Q: What chemical problem does this site pose for a binder?

A: The target is PTS family porter, enzyme I, from Actinomycetes, possibly just one domain of it. Its site mixes exposed valines, a phenylalanine and other nonpolar residues with lysines, histidines and an arginine. A binder has to cover the greasy surface without stranding charges or backbone groups away from water. All structures and outcomes here are computed predictions, untested by experiment.

Q: The target sequence is: MVVRAPFAARVLPLSGVPDPVFASGVVGPGLALEPSSQARCLTVHSPINGVVTKLKPHAAIVTSTGGASILVHLGIDTVNLRGKGFAALVDEGEIVAAGDPLIHWDLMPARAARLCVYVPLIVISGHETALLHGPDDLPARCTVLDPLFEVAALQ

The starting design, a 68-residue minibinder, is: MLKYRAIFNLPDLFLIVALFKDGDRIEFYVFKLDPPDYNIRVYEEGGKYFAEIEYNGKIYKEEFEEVR

In silico complex, binder last:
């Protein structure tokens, strides 16, 4: 399964995220994305085909038919914004394709609060997920639907 | 350093407790998608680690699983 870029960004290893839970990889393997410093808003697109199994103002989890779950987490500590700057474009439980819009993000509330706007893109899986490609070959930049990494189901 | 996680996936709550062990030193952190802080108890029983939370008047328990 190919995980695709949810928006145009600079690509970073998770170790570059200023949050020990994300940076350690304990939530799961993946990478982080940095929106342009000039961006005031952006549309966050689904990274995979699947079902939106969790939807919060600042985060979405999309789960594939193979059972792999992908977390898209908009900024760090942005749960503390209590929804400011975020607008859902889908409903929880909705079936989506890669590239479908999920969330509209006005970054200005996060920037005004001096929160980090890095976006962890994380594989959350119970038992059968492995990255086929490691973070050592990360592209410097991406745009919507660019392939970022692959996830294998291991039986 | 050893890494563990316990996932609480409830209707209005998604929360992960992360546990890090380095020899005898143990630390834990909470990742949550919802604003409130929760009372979280972390303990060892029978050589396994557990987390408990209270949510809507009920106690939920999850065993930590090791993460590579």
């Amino acid at each position: 399964m190919v995980v695709r870029a949810p928006f145009a960004a600079r690509v970073l290893p998770l170790s570059g995220v200023p949050d020990p839970v994300f940076a350690s990889g304990v939530v799961g393997p993946g990478l982080a994305l940095e929106p342009s410093s000039q961006a005031r808003c952006l549309t966050v697109h689904s990274p995979i085909n699947g079902v939106v199994t969790k939807l919060k103002p600042h985060a979405a989890i999309v789960t594939s038919t193979g059972g792999a779950s992908i977390l898209v987490h908009l900024g760090i500590d942005t749960v503390n914004l209590r929804g400011k700057g975020f607008a859902a474009l889908v409903d929880e439980g909705e079936i989506v394709a890669a590239g479908d819009p999920l969330i509209h993000w006005d970054l200005m509330p996060a920037r005004a609060a001096r929160l980090c706007v890095y976006v962890p893109l994380i594989v959350i899986s119970g038992h059968e997920t492995a990255l086929l490609h490691g973070p050592d070959d990360l592209p410097a930049r991406c745009t919507v639907l660019d392939p970022l990494f692959e996830v294998a189901a291991l039986q | 350093m050893l890494k563990y996680r316990a996932i609480f996936n409830l209707p209005d709550l998604f929360l992960i407790v992360a546990l890090f062990k380095d020899g005898d030193r143990i630390e834990f952190y909470v990742f949550k998608l919802d604003p409130p802080d929760y009372n979280i108890r972390v303990y060892e029983e029978g050589g396994k680690y557990f987390a408990e939370i209270e949510y809507n008047g009920k106690i939920y328990k999850e065993e930590f699983e090791e993460v590579r």

How do they meet?

A: Three binder strands and nearby loops lie against the site. Each trial mutates the parent, meaning the best design so far, and is compared with it. Residues below are the binder's unless assigned to the target.

Q: The first trial is L33H. The loop residue L33 rests against target K56. What happens?

A: Predicted affinity decreases sharply, and no reliable binding pose emerges. Leucine probably suits the hydrocarbon stretch of the lysine side chain better than a polar ring does.

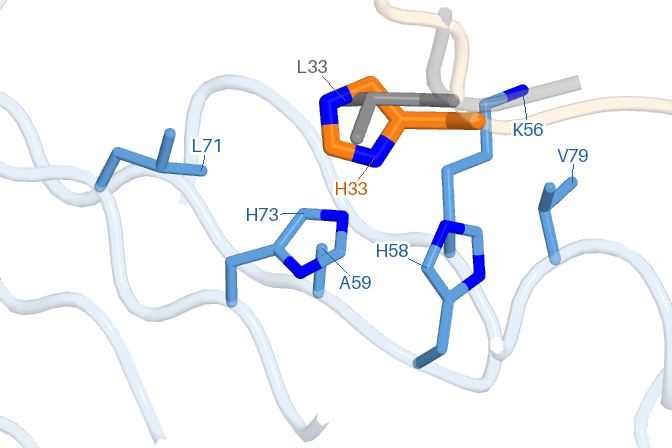
L33H near target K56, H58 and A59, with the old side chain gray, the new one orange and target residues blue. Throughout, dashed lines are the polar contacts of just the one model drawn; the discussion ignores those that don't recur across predictions.

Q: What about L13V, on strand 2, where leucine only grazes target K54?

A: Predicted affinity is essentially unchanged, so the parent stays. Valine makes the same marginal contact, suggesting that side-chain length matters little here.

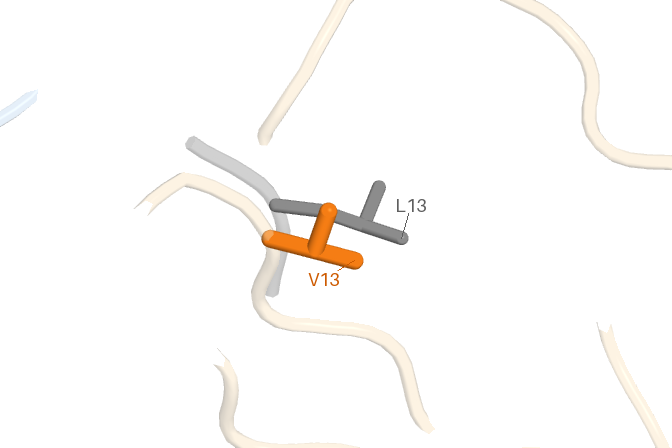
L13V, with no target residue near enough to draw.

Q: Next is Y4L+Y29E+D34E. Y4 on strand 1 brushes target V26, Y29 on strand 3 lies against target P20 and V21, and loop residue D34 forms a salt bridge with target K56.

A: This variant is predicted to bind far more weakly and has no dependable pose. A carboxylate beside nonpolar proline and valine could be costly, but the three mutations cannot be judged separately.

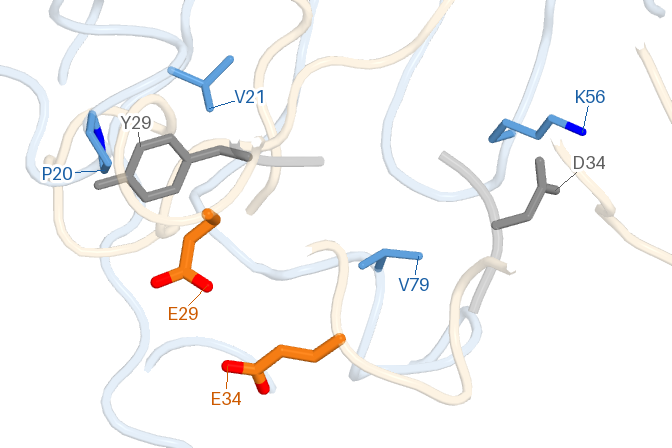
Y29E and D34E laid onto the parent's pose, near target P20, V21, K56 and V79.

Q: And I7K+Y29N+L33Q? I7 on strand 1 skims target I124, Y29 covers target P20 and V21, and L33 meets target K56.

A: It is a much poorer predicted binder, and its placement is uncertain. All three mutations make side chains more polar, which may weaken nonpolar packing, though none can be singled out.

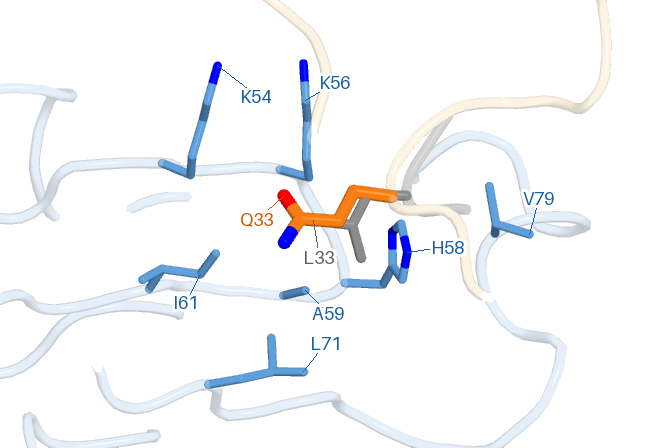
L33Q among target residues including K54, K56, H58 and A59.

Q: Y4F removes the hydroxyl from a tyrosine that has only slight contact with target V26. Does that matter?

A: The variant is predicted to bind about as tightly as the parent, which is kept. Phenylalanine is equally peripheral, so the hydroxyl seems to contribute little.

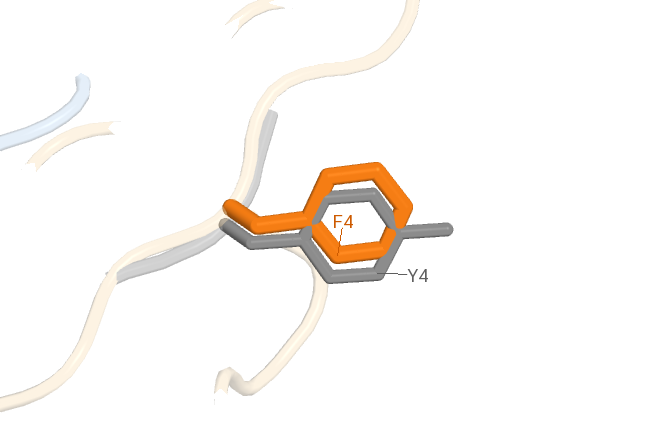
Y4F, with no target residue close enough to show.

Q: F14 on strand 2 nestles against target K54, I61 and I124. What does F14H do?

A: It is expected to reduce affinity greatly, leaving no trustworthy pose. Histidine keeps a flat ring, but its nitrogens probably pay a price for leaving water to sit among isoleucines.

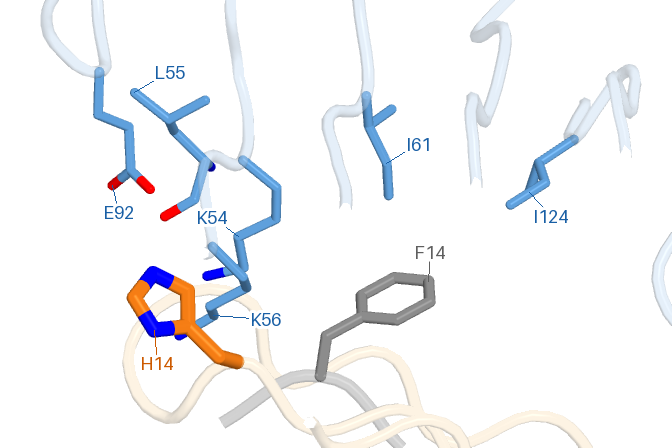
F14H laid onto the parent's pose, with target residues including K54, I61 and I124.

Q: On the same strand, F20 lies over target S24 and V26. How does F20W fare?

A: Predicted affinity decreases. Tryptophan contacts target V21 and V26, giving up S24, while A18 loses target V21 and P35 loses target R82. The larger ring may shift how the binder sits.

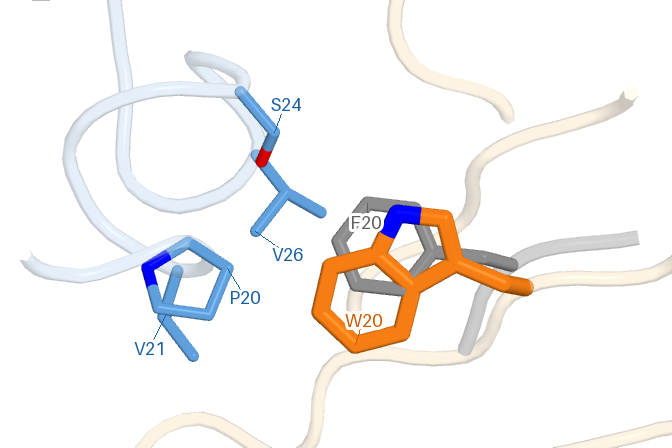
F20W beside target P20, V21, S24 and V26.

Q: F31 on strand 3 presses against target F22, L71 and H73. What comes of F31Q?

A: The mutation is predicted to diminish binding severely, and the complex has no convincing pose. An amide is probably a poor partner for this largely nonpolar patch.

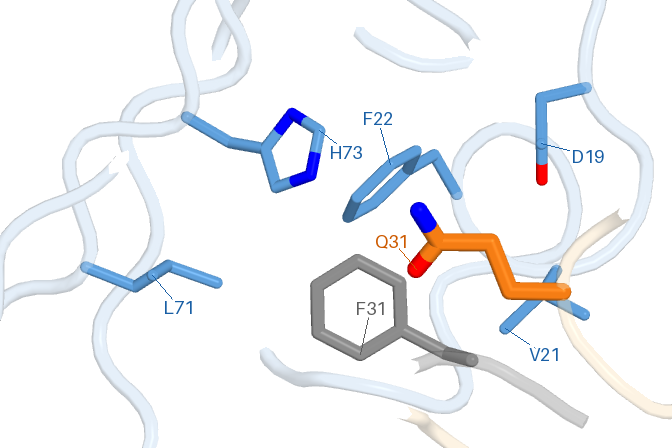
F31Q near target V21, F22, L71 and H73.

Q: Now L13M+I26V+Y29R. L13 grazes target K54, I26 on strand 3 has no consistent target contact, and Y29 rests on target P20 and V21.

A: Predicted affinity increases, and this becomes the parent. M13 still only skims target K54, position 26 still lacks a steady contact, and R29 keeps target P20 and V21. Arginine's long stem may cover them while its charge stays in water. The contacts do not explain the gain, however, and no one mutation can be credited.

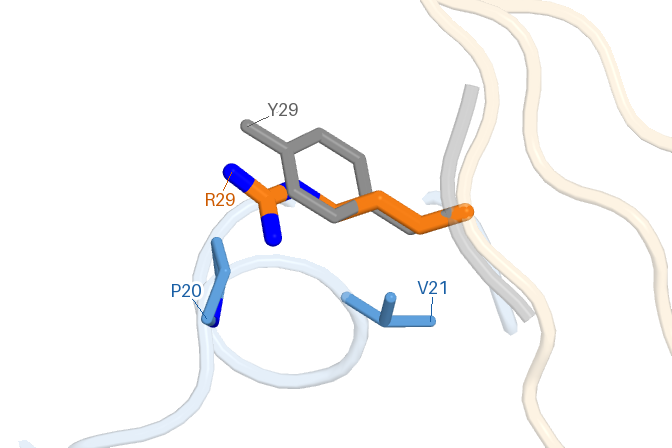
Y29R against target P20 and V21.

Q: What does M13V do to methionine's faint contact with target K54?

A: Predicted affinity holds about level, and M13 stays. V13 makes a backbone hydrogen bond to target K54, but with no evident benefit. As with L13V, the choice among these nonpolar side chains seems unimportant.

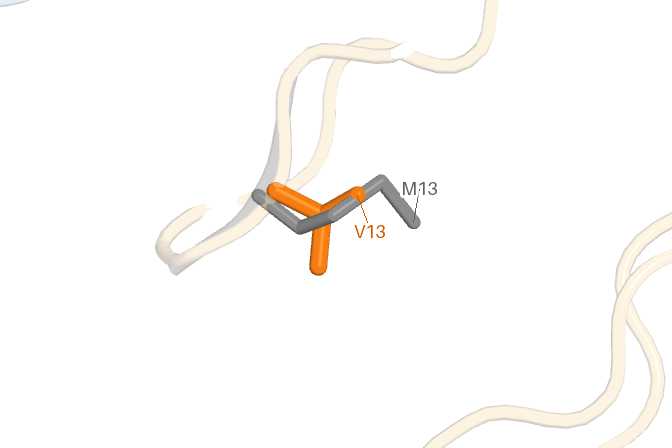
M13V, with no target residue within drawing range.

Q: R5 on strand 1 leans on target V26 and hydrogen-bonds to the backbone of target V27. What about R5V?

A: The variant is predicted to bind much more weakly. Valine keeps target V26 but cannot make the side-chain hydrogen bond. K3 also loses its bond to the backbone of target S24, A18 loses target V26, and F20 loses target S24. Arginine may therefore anchor this whole edge.

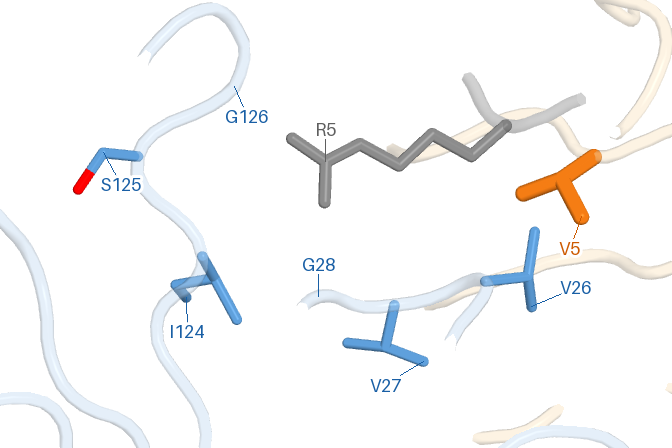
R5V near target V26, V27, G28 and I124.

Q: Consider K3V+I7Y+M13I. K3 on strand 1 hydrogen-bonds to the backbone of target S24, while I7 and M13 lightly touch target I124 and K54, respectively.

A: Together they are expected to reduce affinity. V3 rests on target S24 and V26 without the hydrogen bond, and Y7 and I13 remain marginal. R5 moves its bond from the backbone of target V27 to that of V26, F31 gains target V27, and N9 loses its bond to target K54. The disturbed hydrogen bonding may be the cost, though the responsible mutation is unclear.

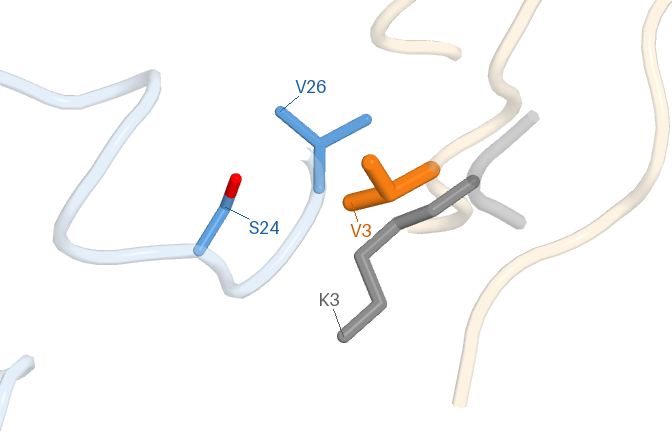
K3V beside target S24 and V26.

Q: D12 sits in a loop, just brushing target K56. What is the result of D12G?

A: It is predicted to boost binding and is carried forward. G12 makes a backbone hydrogen bond to target K56. Glycine can adopt backbone angles that are difficult for other residues, which may let the loop settle against the target.

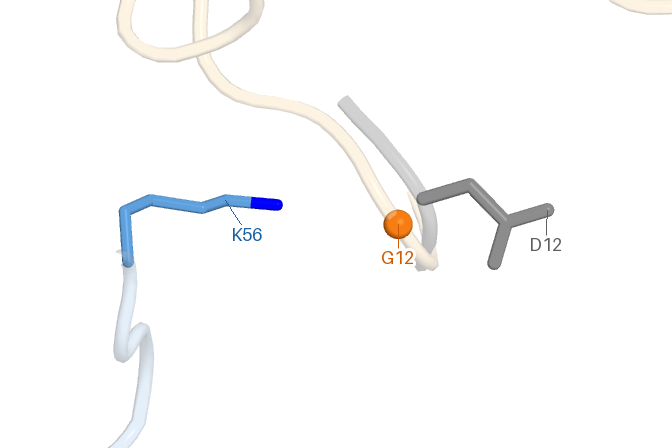
D12G next to target K56.

Q: What happens with L33S, at the leucine lying along target K56?

A: Predicted affinity decreases steeply. S33 forms a backbone hydrogen bond with target H58 and K3 gains target V26, but the packing on target K56 goes, and L31's present counterpart, F31, loses target L71. As with histidine here, a polar group appears unable to replace leucine's nonpolar surface.

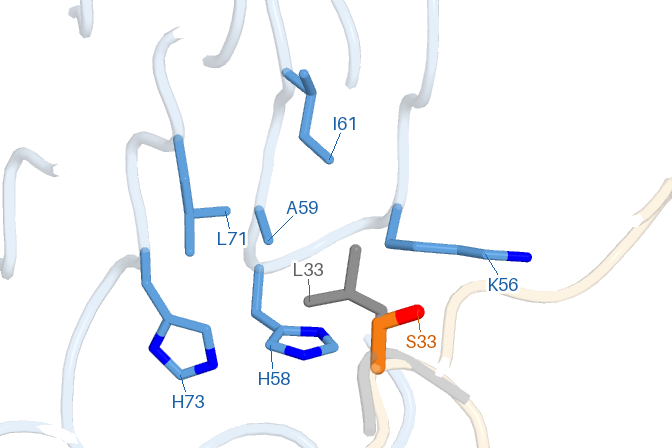
L33S near target K56, H58, A59 and L71.

Q: N9 on strand 1 hydrogen-bonds to target K54. How does N9E compare?

A: It is a poorer predicted binder. E9 touches the lysine without forming a hydrogen bond or salt bridge, and G12 loses its bond to target K56. Glutamate's extra length may spoil the geometry despite its complementary charge.

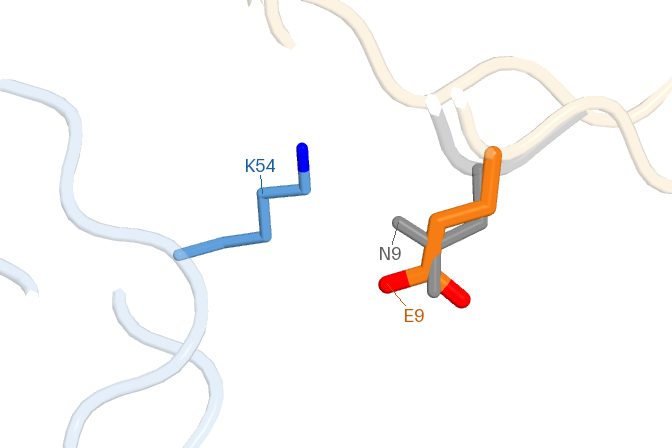
N9E beside target K54.

Q: And F31L, where the ring meets target F22, L71 and H73?

A: This variant is predicted to bind more tightly and becomes the parent. L31 contacts target F22 and V27, leaving L71 and H73, while L33 gains target A59 and K3 gains target V26. Unlike glutamine, leucine keeps the position nonpolar, and being smaller than phenylalanine it may let its neighbors approach more closely.

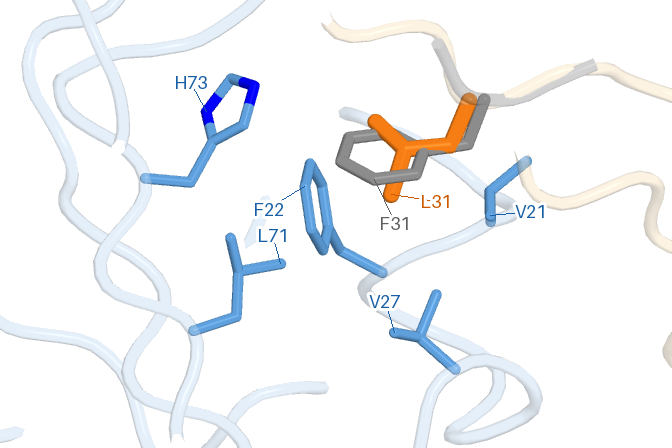
F31L among target F22, V27, L71 and H73.

Q: The loop residue P35 sits against target V79 and R82. What does P35D bring?

A: Predicted affinity decreases. D35 forms a salt bridge with target R82 but gives up V79. The backbone bonds from G12 to target K56 and from M13 to target K54, both present in this parent, disappear, as does L33's packing on target K56. An exposed ion pair probably cannot repay the loss of proline's packing and rigidity.

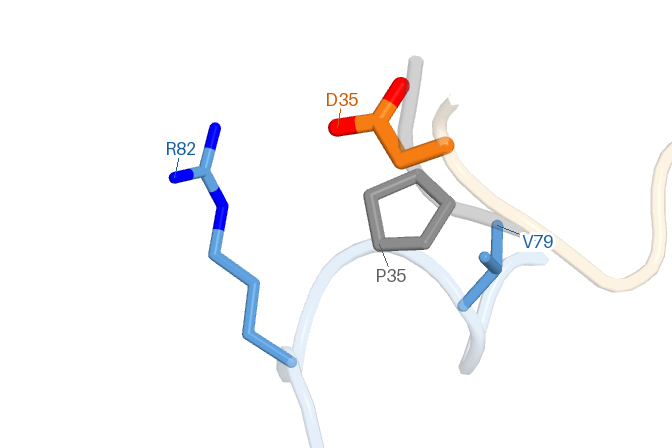
P35D near target V79 and R82.

Q: V67, in a loop near the binder's C terminus, touches target V26. What about V67Q?

A: Predicted affinity hardly moves, and V67 stays. Glutamine also rests on target V26, although L31 loses target V27. This position may be exposed enough to accept a polar tip.

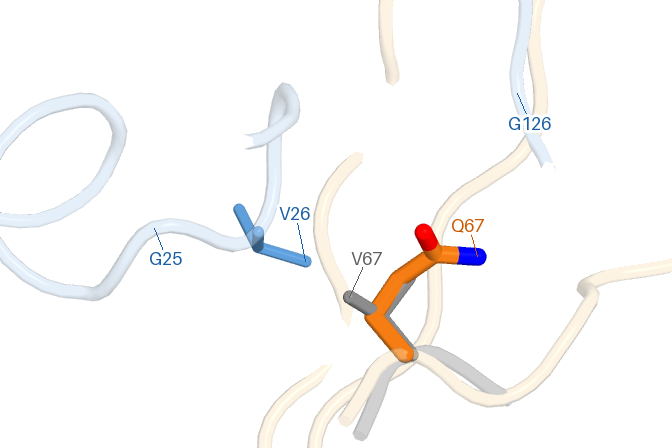
V67Q near target G25, V26 and G126.

Q: Which design comes out best overall?

A: The one carrying D12G+L13M+I26V+Y29R+F31L. It is predicted to bind far more tightly than the start, with a confidently modelled interface. Its sequence is: MLKYRAIFNLPGMFLIVALFKDGDRVEFRVLKLDPPDYNIRVYEEGGKYFAEIEYNGKIYKEEFEEVR

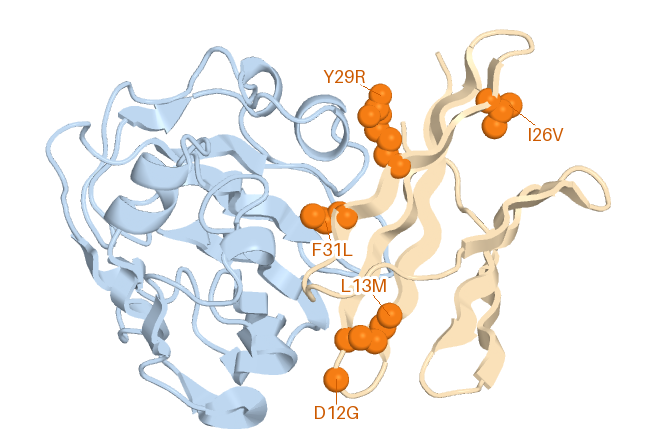
The final complex, with the target pale blue, the binder pale orange and side chains that differ from the start as orange spheres.

Q: What does this target want from a binder?

A: The predictions favor nonpolar side chains of the right size: F14 against target K54, I61 and I124, F20 over target S24 and V26, L31 against target F22 and V27, L33 along target K56 and A59, and P35 against target V79 and R82.

Around these, they favor well-placed hydrogen bonds. R5 reaches the backbone of target V27, N9 bonds to target K54, and glycine at 12 allows a backbone bond to target K56. The best design also has K3 bonded to the backbone of target S24, D34 paired with target K56, and R29 over target P20 and V21, though these positions are never varied alone. Positions 4, 13 and 67 tolerate the single substitutions tried.

The predictions disfavor polar residues at 14, 31 and 33, a bulkier ring at 20, a short nonpolar residue at 5, and acids at 9 or 35, even with a positive target residue next door.